User: The target is an acylphosphatase from an uncultured Agrobacterium species: MIILGSLDTASFLPWINRHAAKLGLRQTIHHADQTRIDLILTGPLELIDAMEMGCSLGPISAWVDDIQRVEAVNESV
The starting antibody Fv, numbered sequentially along each chain, is: VH: EVQLVQSGAEVKKPGASVKVSCKASGYTSTNYEYYWVRQAPGQGLEWIGEIFSLFGFTNFNEKFKSRATLTVDTSTSTAYLELSSLRSEDTAVYYCARYDRELYWGQGTLVTVSS VL: DIQMTQSPSSLSASVGDRVTITCKASQNIGSSLAWFQQKPGKAPKGLIRSTRPFNSGVPSRFSGSGSGTDFTLTISSLQPEDFATYYCQQAASEQPTFGQGTKVEIK

Folding the sequences together gives this model.
């Protein structure tokens, strides 16, 4: 999952950790900066969908423009 | 337009509980957050806690964690703060706020705790 | 807990003045700072979160700057409706905290 926007990682990374843990999802953050967070979620698909919806709002200090799933993107051709 | 209307002022004795309601109008979103803040007379703002509507996940100021309960009734678009074991120091105006990329506030609810 | 200290505690200013209010965090909070305005007997109103207005109706004369531990709210030309108390709040931790407030009064 890729989160894009005006992101405040100081609040968003702990937010991701708390919400994934409460949903029983495993998460790994591979990249995080002011415009982009890359993470992997592992667990039941319904809970991953729910986590994605929650991330679209995020913490109050962040502004999320878009969320992308890794499997959904075709960037060639 | 989003409007938040809180329940009326309350007078309570020490040891009692109070339940403040915060009703939102003009809203159908399920992905939002409520914040609760209070202000004692002549004092600054104090954060009480928050509830994330999508899953009902709560987070509390540790000062209130043992006495505060936050809930949301999505069918009526109403958030609730319940504070138990009231003390005179809990006398304050209690505010709700709702965040869905914009922030809206209720008018406040005065809770007076006196013997 | 992250403590937020505002300066000054109060100030007097005239309409048209440039006003600056500072907020200092006890530890690095990145850009996770918000500013609120409150008039007597009224609910707080969100002004700035990080560097972005809370709502489209927030006047452009309000701006926030800073990162890390030192933050500033600036009112470029004070208006009669801006006489109020201003609060900063950090949202970096699971325990958001407010500054003690800065009262802006008419001179």
């Amino acid at each position: 999952m890729i989160i894009l926007g005006s992101l405040d990682t100081a609040s968003f990374l702990p937010w991701i950790n708390r919400h994934a843990a409460k949903l029983g999802l495993r998460q790994t953050i591979h990249h995080a900066d002011q415009t982009r967070i890359d993470l992997i979620l592992t667990g039941p698909l319904e809970l991953i969908d729910a986590m994605e919806m929650g991330c679209s709002l995020g913490p109050i200090s962040a502004w999320v423009d878009d969320i992308q799933r890794v499997e959904a993107v075709n960037e060639s051709v | 337009e989003v409007q938040l209307v809180q329940s009326g002022a309350e007078v309570k004795k020490p040891g009692a509980s109070v339940k403040v309601s915060c009703k939102a109008s003009g809203y159908t979103s399920t992905n939002y957050e409520y914040y609760w803040v209070r202000q004692a007379p002549g004092q600054g703002l104090e954060w009480i806690g928050e509830i994330f509507s999508l899953f009902g996940f709560t987070n509390f100021n540790e000062k209130f964690k043992s006495r505060a309960t936050l809930t949301v009734d999505t069918s009526t678009s109403t958030a609730y703060l319940e504070l138990s074991s009231l003390r005179s120091e809990d006398t304050a105006v209690y505010y709700c706020a709702r965040y869905d990329r914009e922030l809206y506030w209720g008018q406040g609810t005065l809770v007076t705790v006196s013997s | 807990d992250i403590q937020m200290t505002q300066s000054p505690s109060s100030l007097s200013a005239s309409v048209g003045d440039r006003v600056t209010i500072t907020c200092k965090a006890s530890q690095n909070i990145g850009s996770s700072l918000a500013w609120f305005q409150q008039k007597p007997g009224k609910a707080p109103k969100g002004l700035i979160r990080s560097t972005r207005p809370f709502n489209s109706g927030v006047p452009s004369r309000f701006s926030g700057s800073g990162s890390g531990t030192d933050f500033t709210l600036t009112i470029s030309s004070l208006q009669p409706e801006d006489f109020a108390t201003y609060y900063c709040q950090q949202a970096a931790s699971e325990q958001p905290t407010f500054g003690q407030g800065t009262k802006v009064e008419i001179k």

Advisor: All structures and binding effects here are inferred by computation, not observed.

User: The first variant has F to L at position H:57 and Y to H at position H:99, in the heavy chain. H:F57 lies against the target's H19, K22 and L23, and H:Y99 against its L57 and I60. Do these mutations reduce predicted affinity?

Advisor: No, predicted affinity seems steady, so the starting design remains the template. H:L57 trades L23 for R18, while H:H99 still meets L57 and I60. In the light chain, L:R52 gains a salt bridge to the target's D65. The smaller side chains cover similar ground, which may explain the tie.

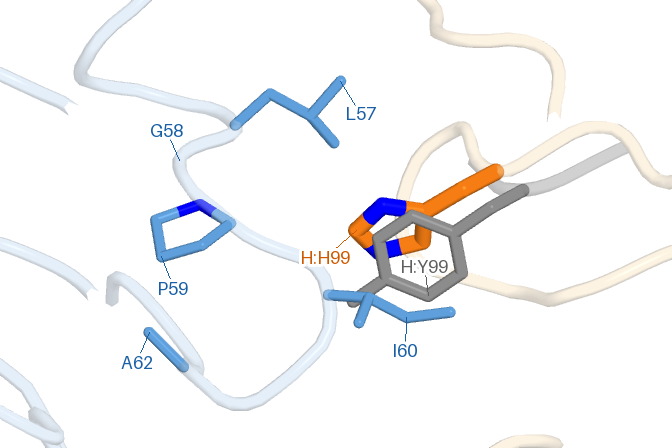
Y to H at position H:99 is shown near target L57 and I60, with the old side chain gray, the new one orange and target residues blue. These views use one predicted model apiece and draw its polar contacts as dashes; the description keeps to bonds found in a majority of the models.

User: L:S32, in CDR-L1, hydrogen-bonds to the target's D8 through both side chain and backbone. With S to K at position L:32, would the binder lose grip in the model?

Advisor: Yes, its predicted grip would loosen sharply. The complex cannot be placed reliably, so the new contacts are unknown. Lysine beside an aspartate sounds attractive, but this spot may only suit a short hydrogen-bond donor.

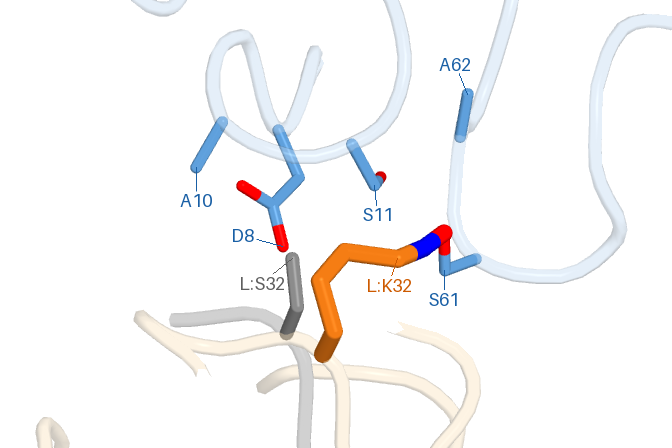
S to K at position L:32 is shown with target D8, S11 and S61.

User: Take S to D at position L:32, the same partner of D8, with F to Y at position L:54, whose ring touches the target's I60. Is complex formation predicted to be favoured or disfavoured?

Advisor: Disfavoured, and again the modelled arrangement is too uncertain to read. Aspartate could repel D8, and tyrosine adds a polar group near the nonpolar I60, but their effects cannot be separated.

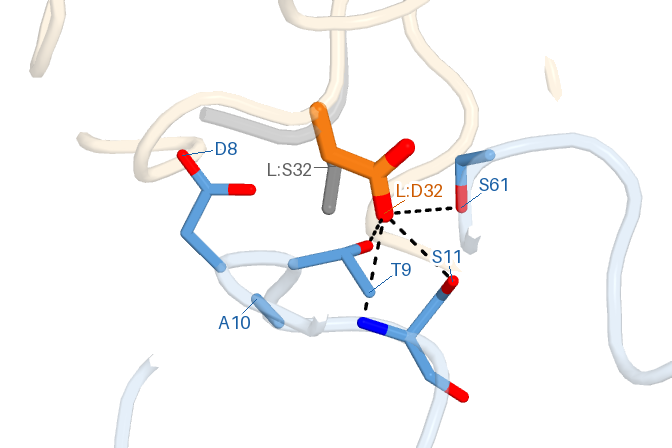
S to D at position L:32 appears alongside target D8, A10 and S11.

User: Next come Y to R at position H:99 and A to L at position L:92, in the two CDR3 loops. The tyrosine rests on L57 and I60, while the alanine only grazes the target's A10, S11 and P14. Would they tighten or loosen the modelled grip?

Advisor: Tighten it, by prediction, and this variant becomes the template. H:R99 keeps the nonpolar contacts and adds hydrogen bonds to the backbone of L57 and G58. L:L92 settles against A10 and S11. Arginine's reach to backbone carbonyls and leucine's extra bulk could both help, apparently outweighing lost backbone bonds from H:T58 to K22 and L:S32 to D8.

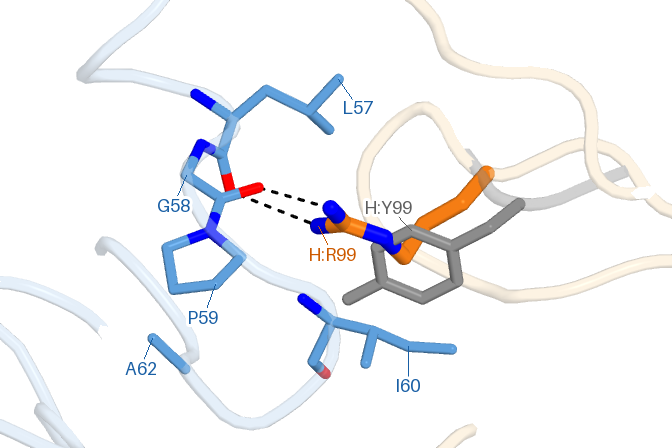
Y to R at position H:99 is shown with target L57, G58 and I60.

User: H:R101 lies along the target's W63 and bonds to the backbone of V64, and L:S32 still bonds to D8. Do R to P at position H:101 and S to N at position L:32 do anything to binding at all?

Advisor: Yes, they are predicted to weaken it. L:N32 bonds to D8, S11 and S61, but H:P101 gives up W63 and V64 and merely brushes L57. Proline cannot donate a hydrogen bond and restricts the loop, making it a plausible cause, though asparagine may contribute.

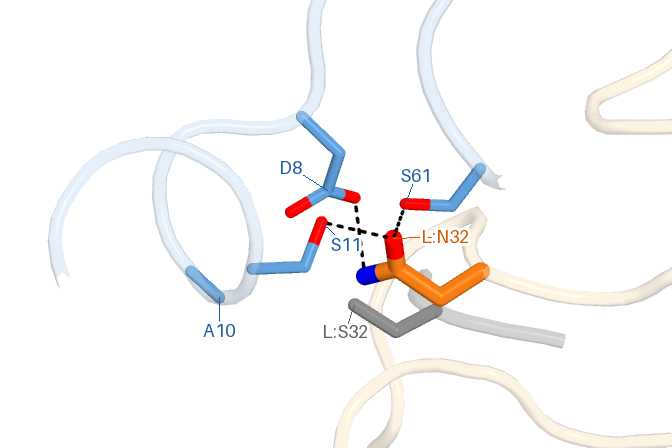
S to N at position L:32 is drawn with target D8, S11 and S61.

User: L:A91, in CDR-L3, only skims the target's S11, I60 and S61. Could you help me understand how A to L at position L:91 affects recognition?

Advisor: Predicted recognition improves, and the template takes up this mutation. L:L91 sits snugly against I60 and S61. The larger nonpolar side chain probably fills space that alanine leaves open beside this target loop.

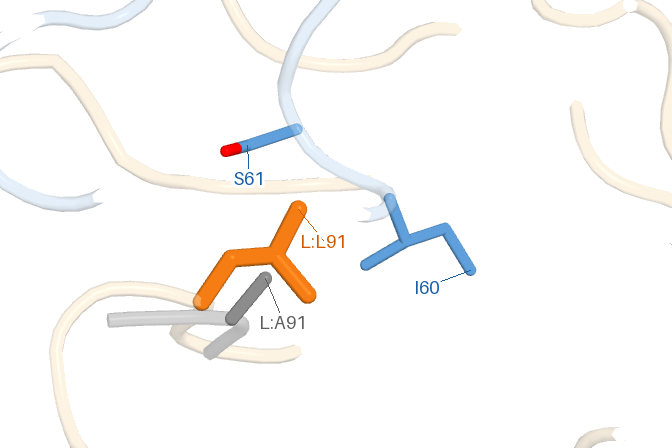
A to L at position L:91 is shown beside target I60 and S61.

User: H:R99 touches L57 and I60 and bonds to the backbone of L57 and G58. Does R to L at position H:99 reduce affinity?

Advisor: Yes, computed affinity seems to drop steeply. Leucine keeps the nonpolar contacts but cannot supply those hydrogen bonds, and the nearby H:R101 and H:E102 both come away from W63. This suggests that arginine's polar tip matters and may help position the whole of CDR-H3.

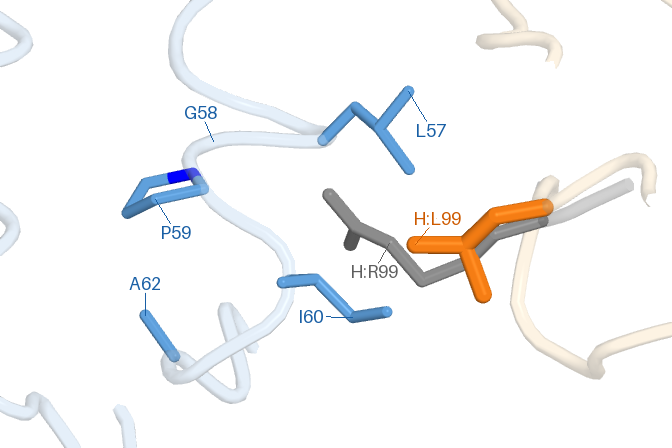
R to L at position H:99 appears with target L57, G58 and I60.

User: L:E94, in CDR-L3, forms a salt bridge with the target's R18. If E to P at position L:94 were made, would the binder lose grip?

Advisor: No, its predicted grip stays about the same, and the template keeps glutamate. Proline has only a glancing contact with R18. The salt bridge seems to be worth little, perhaps because water competes for both charges.

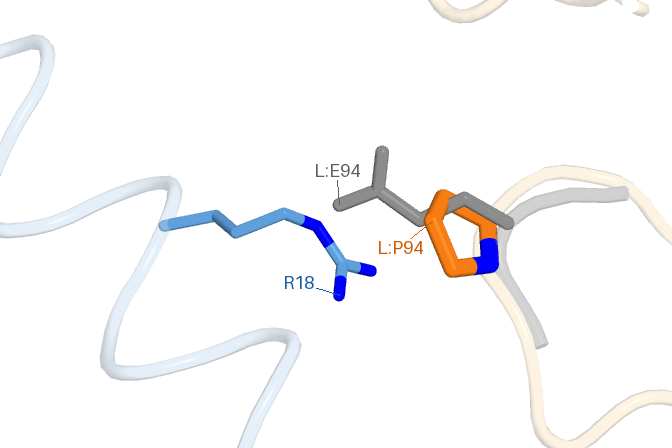
E to P at position L:94 is shown opposite target R18.

User: The framework residue L:R49 bonds to the backbone of the target's I60 and A62 and leans on W63. Is complex formation favoured or disfavoured by R to F at position L:49?

Advisor: Neither; formation is predicted to be essentially unaffected, so arginine stays. Phenylalanine hardly reaches S61, and H:F52 loses contact with L57. The contacts do not explain why these losses cost so little.

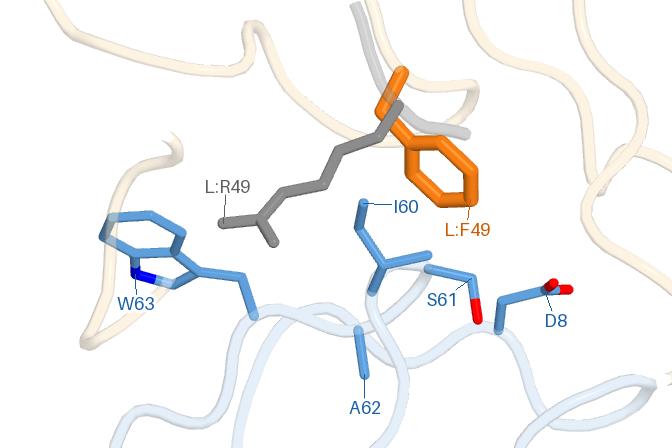
R to F at position L:49 is drawn with target I60, S61, A62 and W63.

User: H:N31, in CDR-H1, touches the target's M53 and hydrogen-bonds to its backbone and to S56. Would N to V at position H:31 tighten or loosen the grip?

Advisor: Tighten it, in the model, and this becomes the template. Valine gives up the hydrogen bonds but nestles against both M53 and L57, while H:F52 gains contact with G54. This face of the target helix is largely nonpolar, so burying it probably pays more than the polar bonds do.

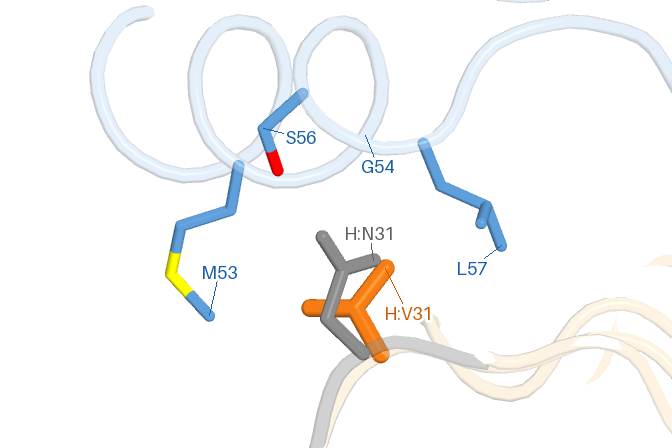
N to V at position H:31 is shown with target M53, S56 and L57.

User: H:F57, in CDR-H2, covers H19, K22 and L23, while L:S31 is only just in reach of D8. Do F to Y at position H:57 and S to N at position L:31 do anything to binding?

Advisor: Yes, the prediction is that they weaken it. H:Y57 gains a hydrogen bond to R18 but leaves L23, and L:N31 finds no lasting partner. Elsewhere, H:E102 loses W63 and L:R49 loses S61. The earlier variant with leucine at H:57 also leaves L23 without a penalty, so that shift alone is an unlikely explanation, and either mutation could be responsible.

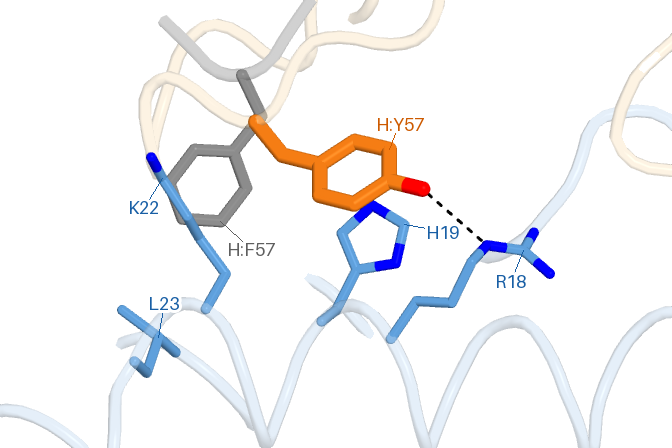
F to Y at position H:57 appears with target R18, H19, K22 and L23.

User: Nearby, H:F55 rests against the target's L23 and A50. How does F to Y at position H:55 affect recognition?

Advisor: Predicted recognition looks essentially the same, and the template is unchanged. Tyrosine keeps L23 and exchanges A50 for H19, while H:F57 slips off L23. The ring seems able to accommodate a hydroxyl without profiting from it.

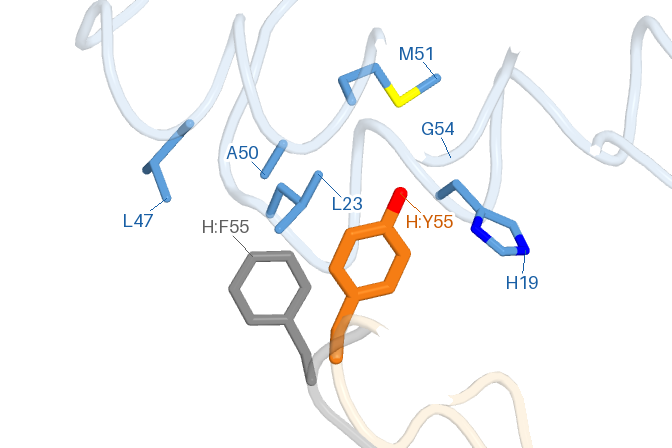
F to Y at position H:55 is shown with target H19, L23 and A50.

User: H:F52 contacts the target's W15, G54 and L57, and L:E94 pairs with R18. Do F to W at position H:52 and E to Q at position L:94 reduce affinity?

Advisor: Yes, predicted affinity seems to decrease. H:W52 keeps W15 and L57 but moves from G54 to G58, and L:Q94 touches R18 without a salt bridge. H:E102 again loses W63, and L:R49 loses S61. Since proline at L:94 loses the bridge harmlessly, the bulkier tryptophan is the likelier cause, although it is not tested alone.

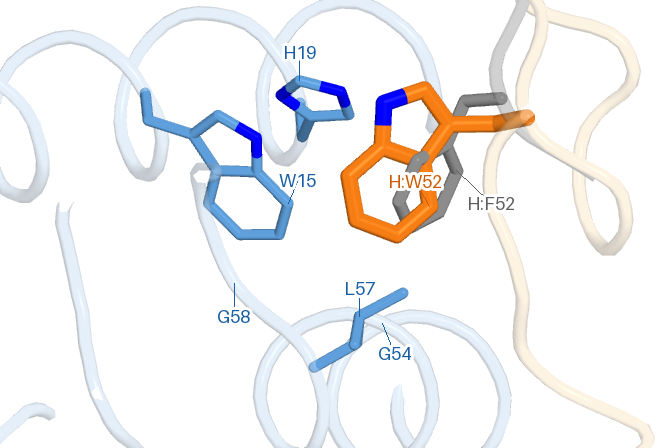
F to W at position H:52 is drawn with target W15, G54, L57 and G58.

User: Consider R to H at position H:99 with L to A at position L:92. The arginine holds the backbone of L57 and G58, and the leucine touches A10. Would this variant lose grip?

Advisor: Yes, its computed grip would loosen greatly. Histidine still meets L57 and I60 but makes no bonds to their stretch of backbone, and alanine scarcely reaches A10 and S11. This fits the loss with leucine at H:99, though the separate contribution of L:92 remains unknown.

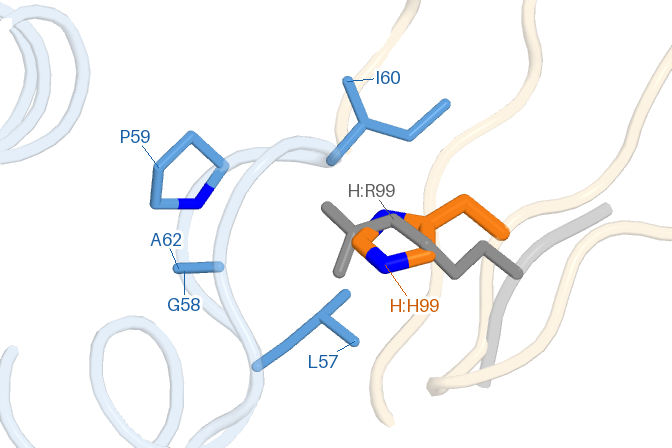
R to H at position H:99 is shown beside target L57, G58 and I60.

User: H:R101 lies on W63 and bonds to the backbone of V64. Is complex formation favoured or disfavoured by R to K at position H:101?

Advisor: Neither, according to the prediction, so the template keeps arginine. Lysine preserves both interactions and also bonds to the backbone of S56. Unlike proline, it offers a long chain with a positive, hydrogen-donating tip, which is probably what this site needs.

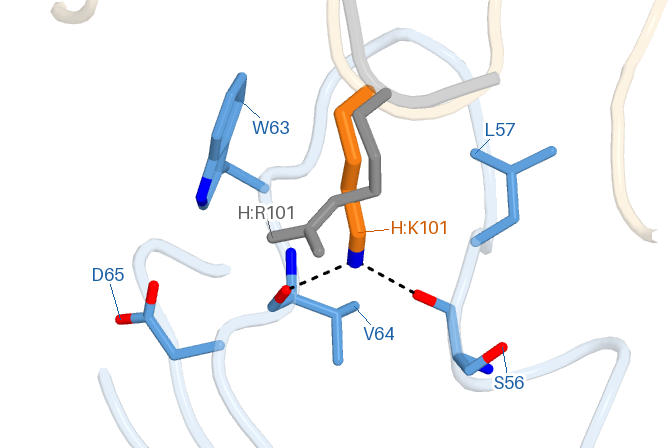
R to K at position H:101 appears with target S56, W63 and V64.

User: H:E33, in CDR-H1, makes only faint contact with L57. Would E to G at position H:33 tighten or loosen the grip?

Advisor: It is predicted to loosen it severely. Glycine's contact with L57 is similarly faint, but H:Y35 loses I60, and H:R101 and H:E102 lose W63. Direct contact cannot explain this. The glutamate may support the binder's own loops, or glycine may make them too flexible.

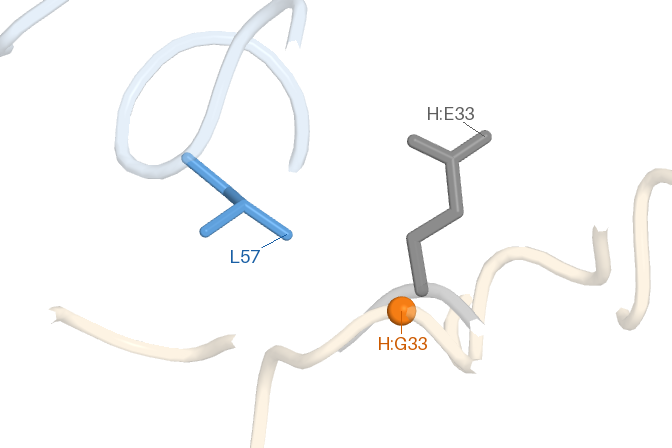
E to G at position H:33 is shown near target L57.

User: Which design comes out best, and what does this target want from a binder?

Advisor: The best carries N to V at position H:31, Y to R at position H:99, and A to L at positions L:91 and L:92. Its interface is modelled with confidence, and it is predicted to bind far better than the start. Its sequence is: VH: EVQLVQSGAEVKKPGASVKVSCKASGYTSTVYEYYWVRQAPGQGLEWIGEIFSLFGFTNFNEKFKSRATLTVDTSTSTAYLELSSLRSEDTAVYYCARRDRELYWGQGTLVTVSS VL: DIQMTQSPSSLSASVGDRVTITCKASQNIGSSLAWFQQKPGKAPKGLIRSTRPFNSGVPSRFSGSGSGTDFTLTISSLQPEDFATYYCQQLLSEQPTFGQGTKVEIK

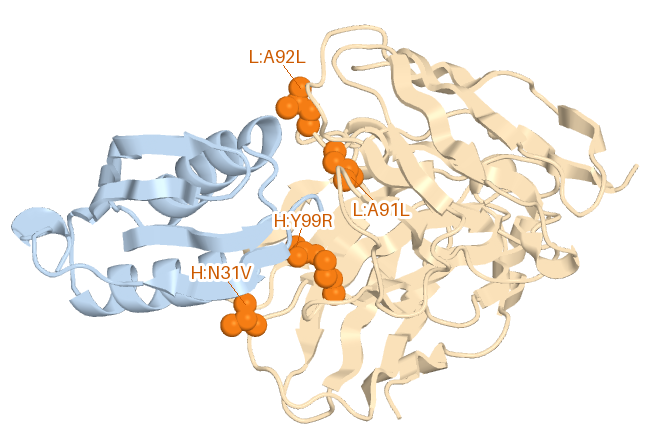
The whole final complex is shown with the target pale blue, the binder pale orange and the side chains that differ from the start as orange spheres.

The predictions favor nonpolar cover for the target's M53, L57 and I60, with valine at H:31 and leucine at L:91. Leucine at L:92, facing A10, also belongs to the best design, though it is never tested alone. Arginine at H:99 stands out, probably because it combines nonpolar contact with bonds to the backbone of L57 and G58. H:101 suits arginine or lysine against W63 and V64, and H:52 is best left as phenylalanine beside W15.

They also favor keeping a small serine at L:32, opposite D8, and glutamate at H:33 despite its slight contact. L:49, L:94 and H:55 tolerate the single changes tried. The clearest things to avoid are lysine at L:32, glycine at H:33 and leucine in place of arginine at H:99.